# Binder mutations against a WG repeat-containing protein

The target was a WG repeat-containing protein from the Bacteroidota/Chlorobiota group.

Target sequence: MNSEWKKIMKSIKYLIVISFTFLVTINIQGREKLIPFEYGDFMGYKNNKGEIVLPAKYRMAEKFSKYGIAAVVDDSSWAYIDTKGNVVIRPCSWDNFPDEFCDGLARFKKDEMFGFFNRKGEIVITNKFSYCSRFSNGLAAFCDGCKKQYIGEYDFYKGGKWGYINTKGKIVIEPIYEEAYDFEKGKAIVKLDSVWYYINKNGKVIKKVK

Starting minibinder sequence: MEILDVYKIAREVRKRAEEFKKENGSITEEEAKRIARETLNEFASEEDKKEPVYEKIRRGVFYKERLLYKELKAQ

Backbone model:
């Protein structure tokens, strides 16, 4: 009697341990990231068990980030998708690939107006600029009144006045410049009245450019 | 450049760079650039290289190679 009960209790403890280990393993596997795979000219995503989760329909499929989005080329353009394959946002691209994130933000264009989104795919600065550069040193150049022009295989934006915004989309330097370069090491080169200047992040002239 | 597909080239560069790193234990910046250059040259004929769009494709391939190298180095 006492010996049989001890055997039963050991078997129950063993089953509990196996069940808990199995459940923990399932949870870990269920949290595993989707893995890109190739099939012919297309790519899809499978889980760590090799099961297809998103079928092969993308011309490009990059790894999912820790933020749960991945860059793909679908039948339209580059898109960031979630793990269910829903389009979260479509980035601007240059030379056939998506813009890099700079200061945590990347450009998108909608309704011919530029804005910025973060690494989670969330819009931080709404599409309200006729053109903007990428961020550098915490500021991005933007154009008020630029018009799109084609030069070879590229779009260029000309004819407006340039200023700078911060990462919250607030104007820090008013759009008065004919041309504006990115900030590097706390200064930028700008053109006003046909003269080139270095300015600081407050828009104060440091010196003329020779 | 009807057959020059920048996405096929970028996918092939990734495969070759990953395989190189697996076989050699590491990959240098110059080795990643060489893989990208050789792969691009296998896909692009001399006639392709005369097309206006070629430079855009070439810049894109090397841009992605730089990102790929940073990824592989960090592993």
């Amino acid at each position: 009697m006492n010996s049989e009960w001890k055997k039963i209790m050991k078997s129950i403890k063993y089953l509990i341990v196996i069940s808990f280990t199995f459940l923990v393993t399932i949870n870990i596997q269920g949290r595993e990231k989707l893995i890109p795979f190739e099939y012919g000219d297309f790519m899809g995503y499978k889980n760590n068990k090799g099961e297809i989760v998103l079928p092969a329909k993308y011309r490009m499929a990059e790894k999912f980030s820790k933020y749960g989005i991945a860059a793909v080329v679908d039948d339209s353009s580059w898109a960031y998708i979630d793990t269910k394959g829903n389009v979260v946002i479509r980035p601007c691209s240059w030379d056939n690939f998506p813009d890099e994130f700079c200061d945590g933000l990347a450009r998108f264009k909608k309704d011919e107006m530029f804005g910025f989104f973060n690494r989670k795919g969330e819009i931080v600065i709404t599409n309200k600029f006729s053109y903007c550069s990428r961020f550098s040193n915490g500021l991005a150049a933007f154009c008020d009144g630029c018009k799109k022009q084609y030069i070879g295989e590229y779009d260029f934006y000309k004819g407006g006045k340039w200023g700078y915004i911060n990462t919250k989309g607030k104007i820090v330097i008013e759009p008065i410049y004919e041309e504006a370069y990115d900030f590097e090491k706390g200064k930028a080169i700008v053109k006003l009245d046909s003269v080139w200047y270095y300015i600081n992040k407050n828009g104060k002239v440091i010196k003329k450019v020779k | 450049m009807e057959i020059l597909d920048v996405y096929k080239i970028a996918r092939e560069v990734r495969k070759r760079a990953e395989e190189f790193k697996k076989e050699n234990g590491s990959i240098t910046e110059e080795e990643a650039k060489r893989i990208a250059r050789e792969t691009l040259n296998e896909f692009a004929s001399e006639e392709d290289k005369k097309e206006p769009v070629y430079e855009k494709i070439r810049r894109g391939v090397f841009y992605k190679e730089r990102l790929l190298y940073k990824e592989l180095k960090a592993q």

All structures and changes in binding described here were predicted, not measured.

## Trial 1

The binder mutations Ala10Leu, Val53Asn and Arg59Gln were predicted to be very damaging and were discarded. Ala10 had rested against target Phe97, where a bulkier leucine may not fit. Binder Arg59 had formed a salt bridge with target Asp95 and a hydrogen bond with target Tyr154, while Val53 was peripheral. The variant could not be placed reliably, so the cause remained uncertain.

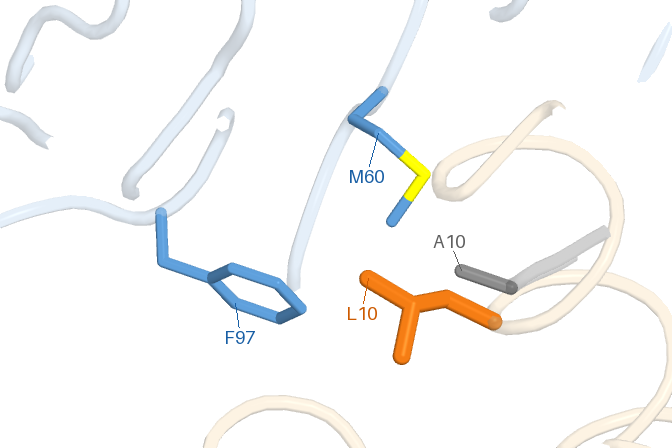
Ala10Leu near target Met60 and Phe97, with the old side chain gray, the new one orange and target residues blue. In every panel, a dashed line is a polar contact in that particular model; the description keeps to bonds found in a majority of the models.

## Trial 2

With Tyr7Gln and Glu71Ser, computed binding went down sharply, and neither was kept. Binder Tyr7 had lain among target Met60, Val73, Trp78, Asn96 and Phe97, hydrogen-bonding to Trp78 and the Asn96 backbone. Glutamine probably could not replace that broad aromatic surface, although serine also removed the charge that paired with target Lys63. No dependable complex emerged to distinguish these effects.

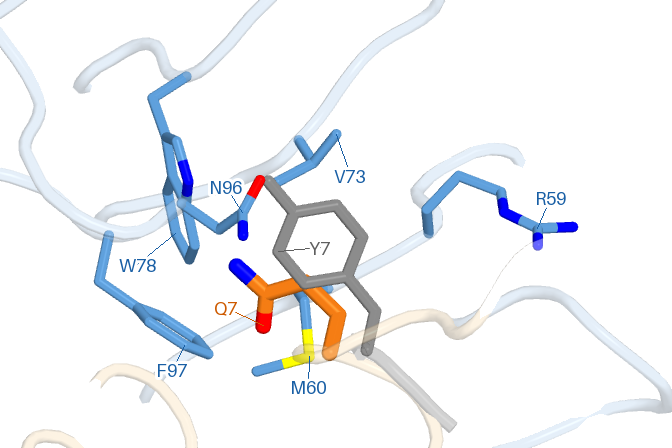
Tyr7Gln overlaid on the earlier pose, among target Met60, Val73, Trp78, Asn96 and Phe97.

## Trial 3

Arg11Val with Lys56Arg ranked far lower and was dropped. Binder Arg11 had formed a salt bridge with target Glu38, touched Met43 and Met60, and hydrogen-bonded to the target backbone at Gly40, Asp41 and Arg59. Short, nonpolar valine cannot make those polar contacts, a likelier explanation than the conservative change beside target Asp95 and Tyr154. The new binding arrangement was unresolved.

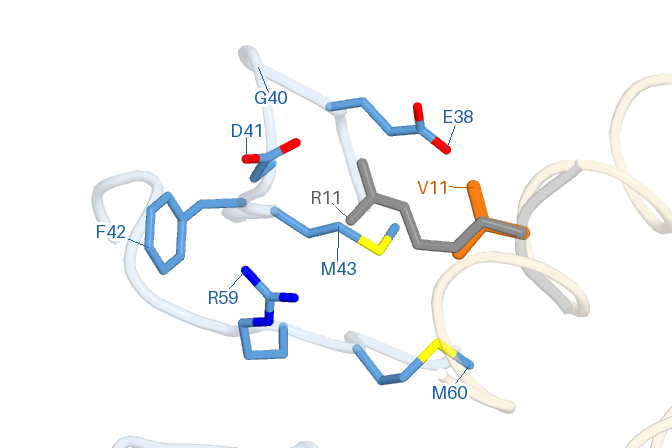
Arg11Val overlaid on the earlier pose, near target Glu38, Asp41, Met43 and Met60.

## Trial 4

Arg11Lys, Lys56Asp and Leu67Val came out far behind in the prediction and were rejected. Lysine retained the charge at binder position 11 but lacked arginine's branched array of hydrogen-bond donors. Asp56 may have been repelled by target Asp95, whereas Leu67 had only grazed target Glu100. Without a reliable model of the complex, lysine alone could not be blamed.

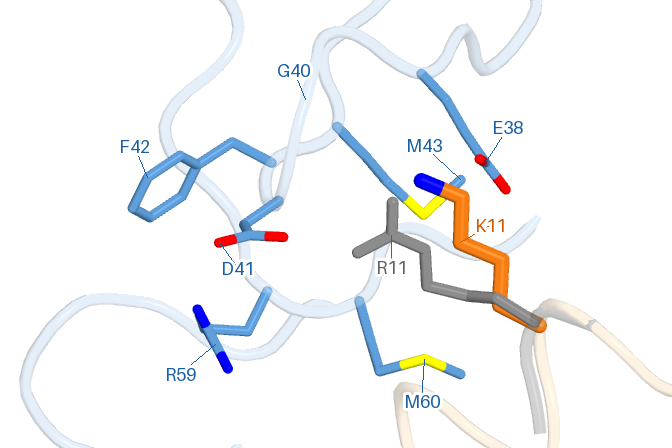
Arg11Lys overlaid on the earlier pose, near target Glu38, Gly40, Asp41 and Arg59.

## Trial 5

A variant carrying Lys15Glu, Arg59Met and Tyr63Phe was predicted to bind much worse, leaving the starting sequence as the working design. Binder Lys15 had paired with target Glu38, so charge reversal plausibly introduced repulsion. Methionine could not form a salt bridge with target Asp95, and phenylalanine removed a hydroxyl from the ring beside target Phe97 and Glu100. The variant's placement was too uncertain to separate these changes.

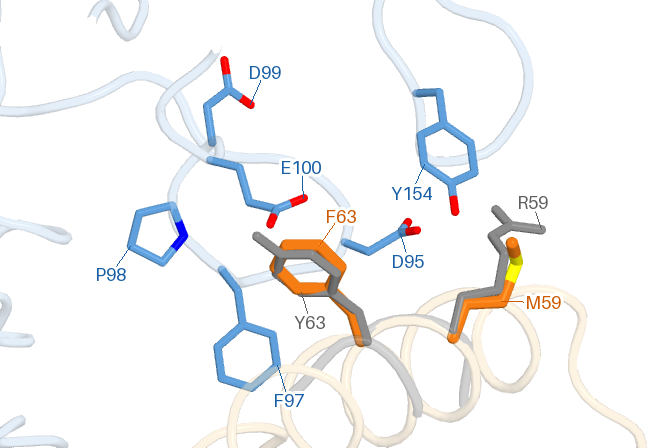
Tyr63Phe and Arg59Met overlaid on the earlier pose, near target Asp95, Phe97, Glu100 and Tyr154.

## Trial 6

Phe20Tyr, Tyr63Arg and Lys64Tyr were predicted to be advantageous and entered the working design. Binder Tyr63 had leaned against target Phe97 and Glu100. Its replacement, arginine, hydrogen-bonded to the target backbone at Trp94, Phe97 and Pro98 and formed a salt bridge with Glu100, suggesting that this loop suited a long hydrogen-bond donor.

Binder Tyr64 gave up lysine's salt bridge with target Glu62 but covered Met60 as well as Phe97. Binder Arg14 now paired with target Glu62, and Ala10 reached target Met60, while Lys56 lost contact with target Tyr154. Position 20 stayed clear of the interface, so the gain probably arose at 63, 64 or both.

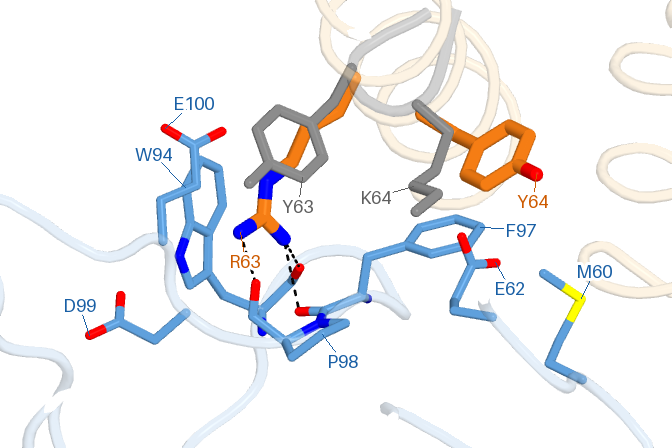
Tyr63Arg and Lys64Tyr with target Met60, Glu62, Trp94, Phe97, Pro98 and Glu100.

## Trial 7

Computed binding fell steeply with Lys8His, Lys15Glu and Arg63Met, which were not retained. Methionine could not reproduce the hydrogen bonds from binder Arg63 to the target loop, and Glu15 again risked repelling target Glu38. Binder Lys8 had by then only brushed target Asp41 and seemed less likely to matter. No trustworthy pose was obtained.

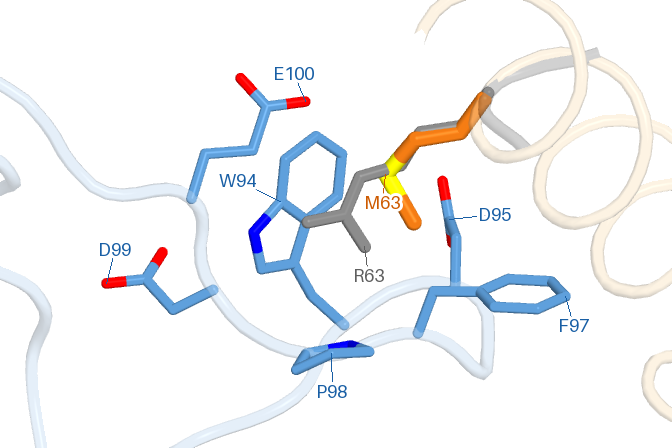
Arg63Met overlaid on the earlier pose, beside target Trp94, Phe97, Pro98 and Glu100.

## Trial 8

Arg59Glu with Leu67Phe was predicted to be tolerated, ranking about level with the working design, which stayed unchanged. Binder Glu59 still touched target Asp95 but lost the salt bridge and the hydrogen bond to target Tyr154. Phe67 traded leucine's contact with target Glu100 for a faint one with Glu62, to which binder Tyr64 gained a hydrogen bond. Unless these changes compensated, the Asp95 salt bridge appeared dispensable, weakening it as an explanation for trials 1 and 5.

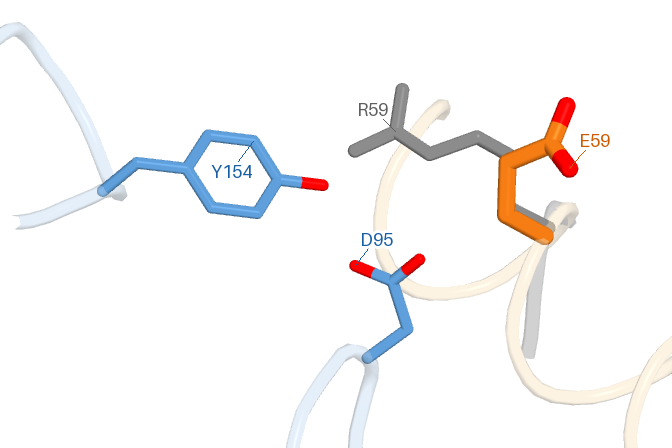
Arg59Glu beside target Asp95 and Tyr154.

## Trial 9

Ser45Thr and Gln75Glu came out ahead in the prediction and were carried forward. At the binder's C-terminus, glutamate turned a glancing contact with target Lys63 into a salt bridge, the likeliest source of the gain. Position 45 had no persistent target contact with either side chain. Binder Tyr64 also hydrogen-bonded to target Glu62, although that had occurred in trial 8 without a net benefit.

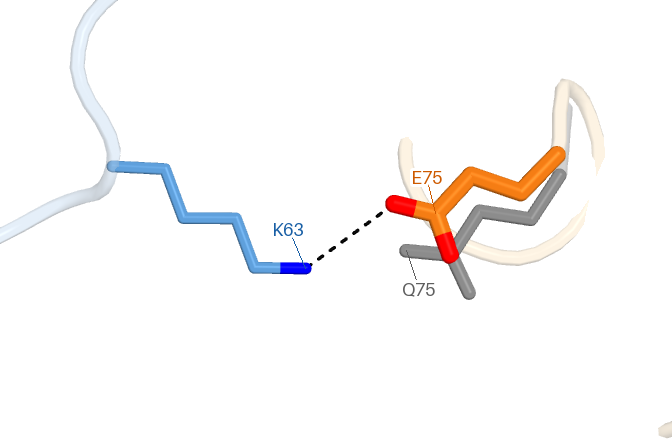
Gln75Glu beside target Lys63.

## Trial 10

With Ile9Val and Leu67Met, the binder ranked higher, and both joined the working design. Position 9 made no steady contact with the target before or after. Binder Leu67 had lain against target Glu100, whereas the more flexible methionine only skimmed Phe97 and Glu100. The contacts did not explain the improvement.

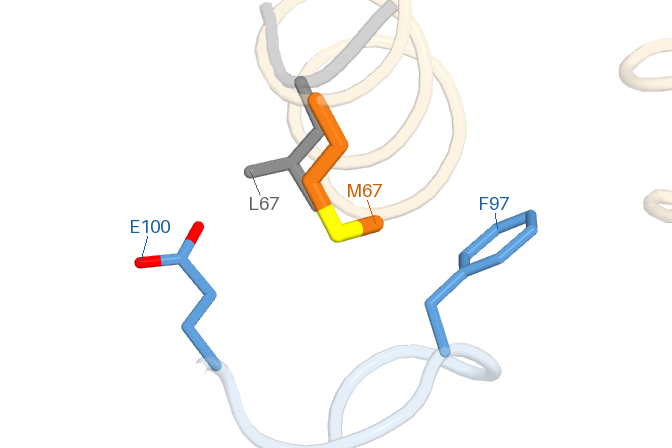
Leu67Met near target Phe97 and Glu100.

## Trial 11

Arg11Val, Ala36Val and Met67Ala were predicted to be severely damaging and were set aside. Binder Ala36 lay away from the target and Met67 touched it only lightly, whereas Arg11 engaged target Glu38, Met43, Met60 and the Arg59 backbone. The complex could not be modelled with confidence, but the parallel with trials 3 and 4 pointed to the loss of arginine.

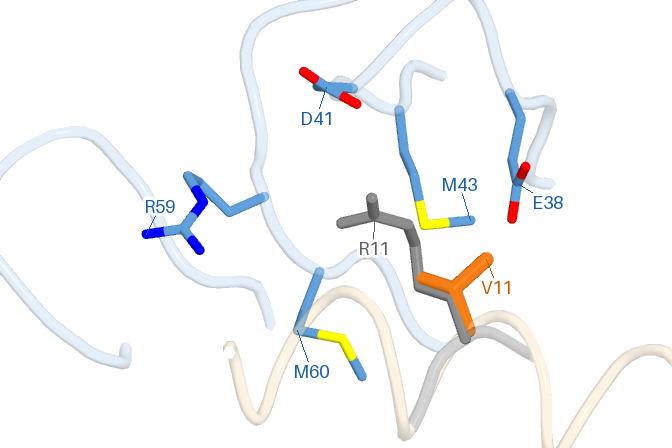
Arg11Val overlaid on the earlier pose, near target Glu38, Met43, Arg59 and Met60.

## Trial 12

Tyr7Leu, Arg63Val and Glu75Tyr ranked far lower and were not adopted. Binder Leu7 still touched target Arg59, Val73 and Phe97 but lost Met60, Trp78 and Asn96, including tyrosine's hydrogen bonds. Val63 was too short to do more than brush target Phe97, and binder positions 71 and 75 both lost their salt bridges with target Lys63. New bridges from binder Arg66 and Lys70 to target Glu100 apparently could not offset these losses.

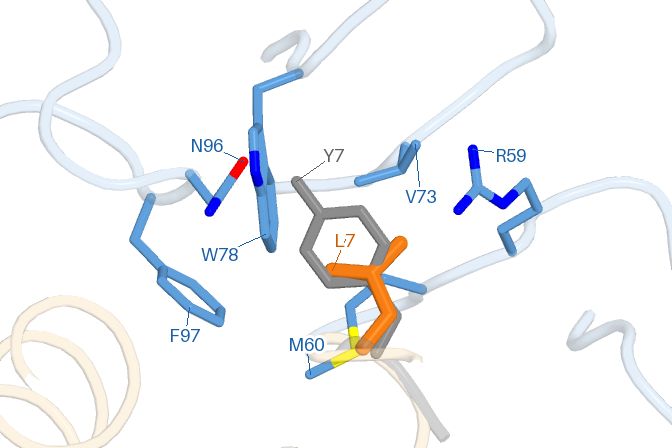
Tyr7Leu among target Arg59, Met60, Val73, Trp78, Asn96 and Phe97.

## Trial 13

The Tyr7Ile and Arg63Phe variant was predicted to bind worse and was discarded. Binder Ile7 contacted only target Arg59 and Trp78, without hydrogen bonds. Phe63 lay against target Phe97 and Glu100 but could not hydrogen-bond to the loop backbone. Binder Lys70 gained a salt bridge with target Glu100, while Ala10 parted from target Met60. Nonpolar contact seemed an insufficient substitute at one or both mutated sites.

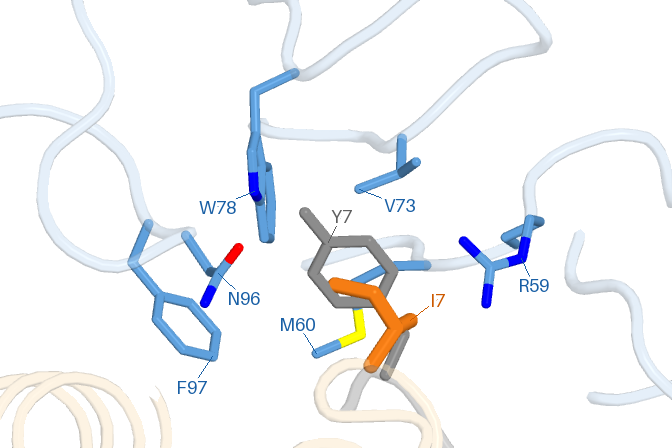
Tyr7Ile among target Arg59, Met60, Val73, Trp78, Asn96 and Phe97.

## Trial 14

Computed binding went down with Val6Ile and Arg59Lys, so the working design was retained. Binder Ile6 touched target Asn96 and Phe97 just as valine had, while Lys59 lost the salt bridge and scarcely reached target Asp95. Because losing that bridge had been tolerated in trial 8, looser contact with Asp95 or crowding by isoleucine may have mattered more.

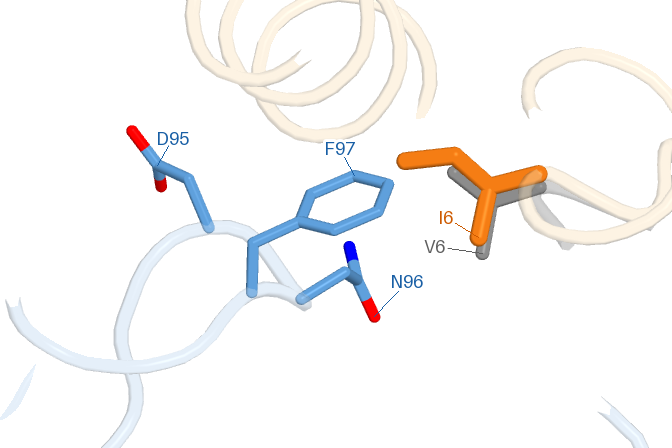
Val6Ile near target Asp95, Asn96 and Phe97.

## Trial 15

Lys56Tyr, Arg63Pro and Glu71Thr came out far behind in the prediction and were rejected. Proline could not supply the hydrogen bonds of binder Arg63 and may have distorted the fourth helix. Tyr56 replaced a lysine lying against target Asp95, and Thr71 removed a charge that paired with target Lys63, though it also sat near the like-charged Glu62. No convincing binding pose was found.

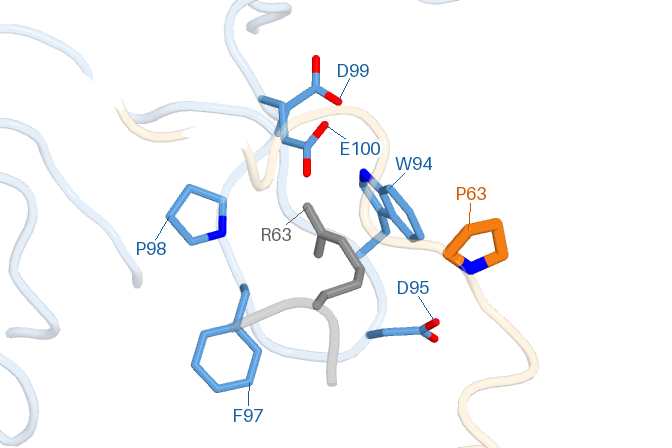
Arg63Pro overlaid on the earlier pose, beside target Trp94, Phe97, Pro98 and Glu100.

## Final design

The best design was that of trial 10, combining Ile9Val, Phe20Tyr, Ser45Thr, Tyr63Arg, Lys64Tyr, Leu67Met and Gln75Glu. It was predicted to bind far better than the starting design, with a confidently modelled interface.

Final sequence: MEILDVYKVAREVRKRAEEYKKENGSITEEEAKRIARETLNEFATEEDKKEPVYEKIRRGVFRYERMLYKELKAE

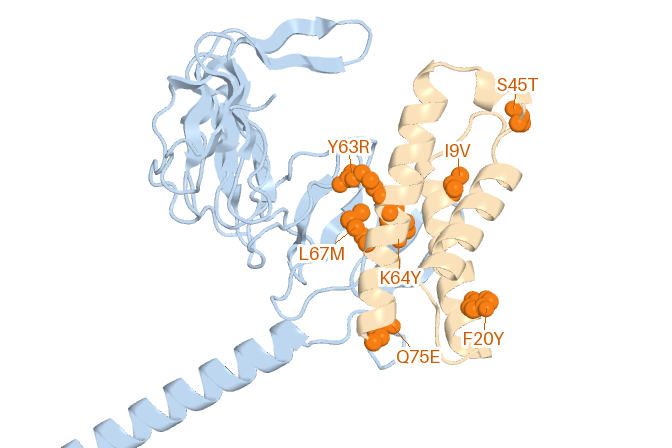
The final complex, with the target pale blue, the binder pale orange and side chains differing from the start as orange spheres.

## What the predictions favored

On the binder's first helix, the predictions favored a hydrogen-bonding aromatic, Tyr7, against the target patch around Met60, Val73, Trp78 and Phe97, with compact Val6 and Ala10 alongside. Binder Arg11 and Lys15 complemented target Glu38. On the fourth helix, they favored Arg63 donating hydrogen bonds to the target's Trp94–Pro98 loop, together with Tyr64 covering target Met60 and Phe97. Acidic binder residues at 71 and 75 suited target Lys63, while positive charge at binder position 59 appeared optional.

The changes to avoid were replacing Tyr7 or Arg11, putting nonpolar residues at 63, reversing the charge at 15 and possibly enlarging 6 or 10. Because every trial combined mutations, these preferences remained inferences.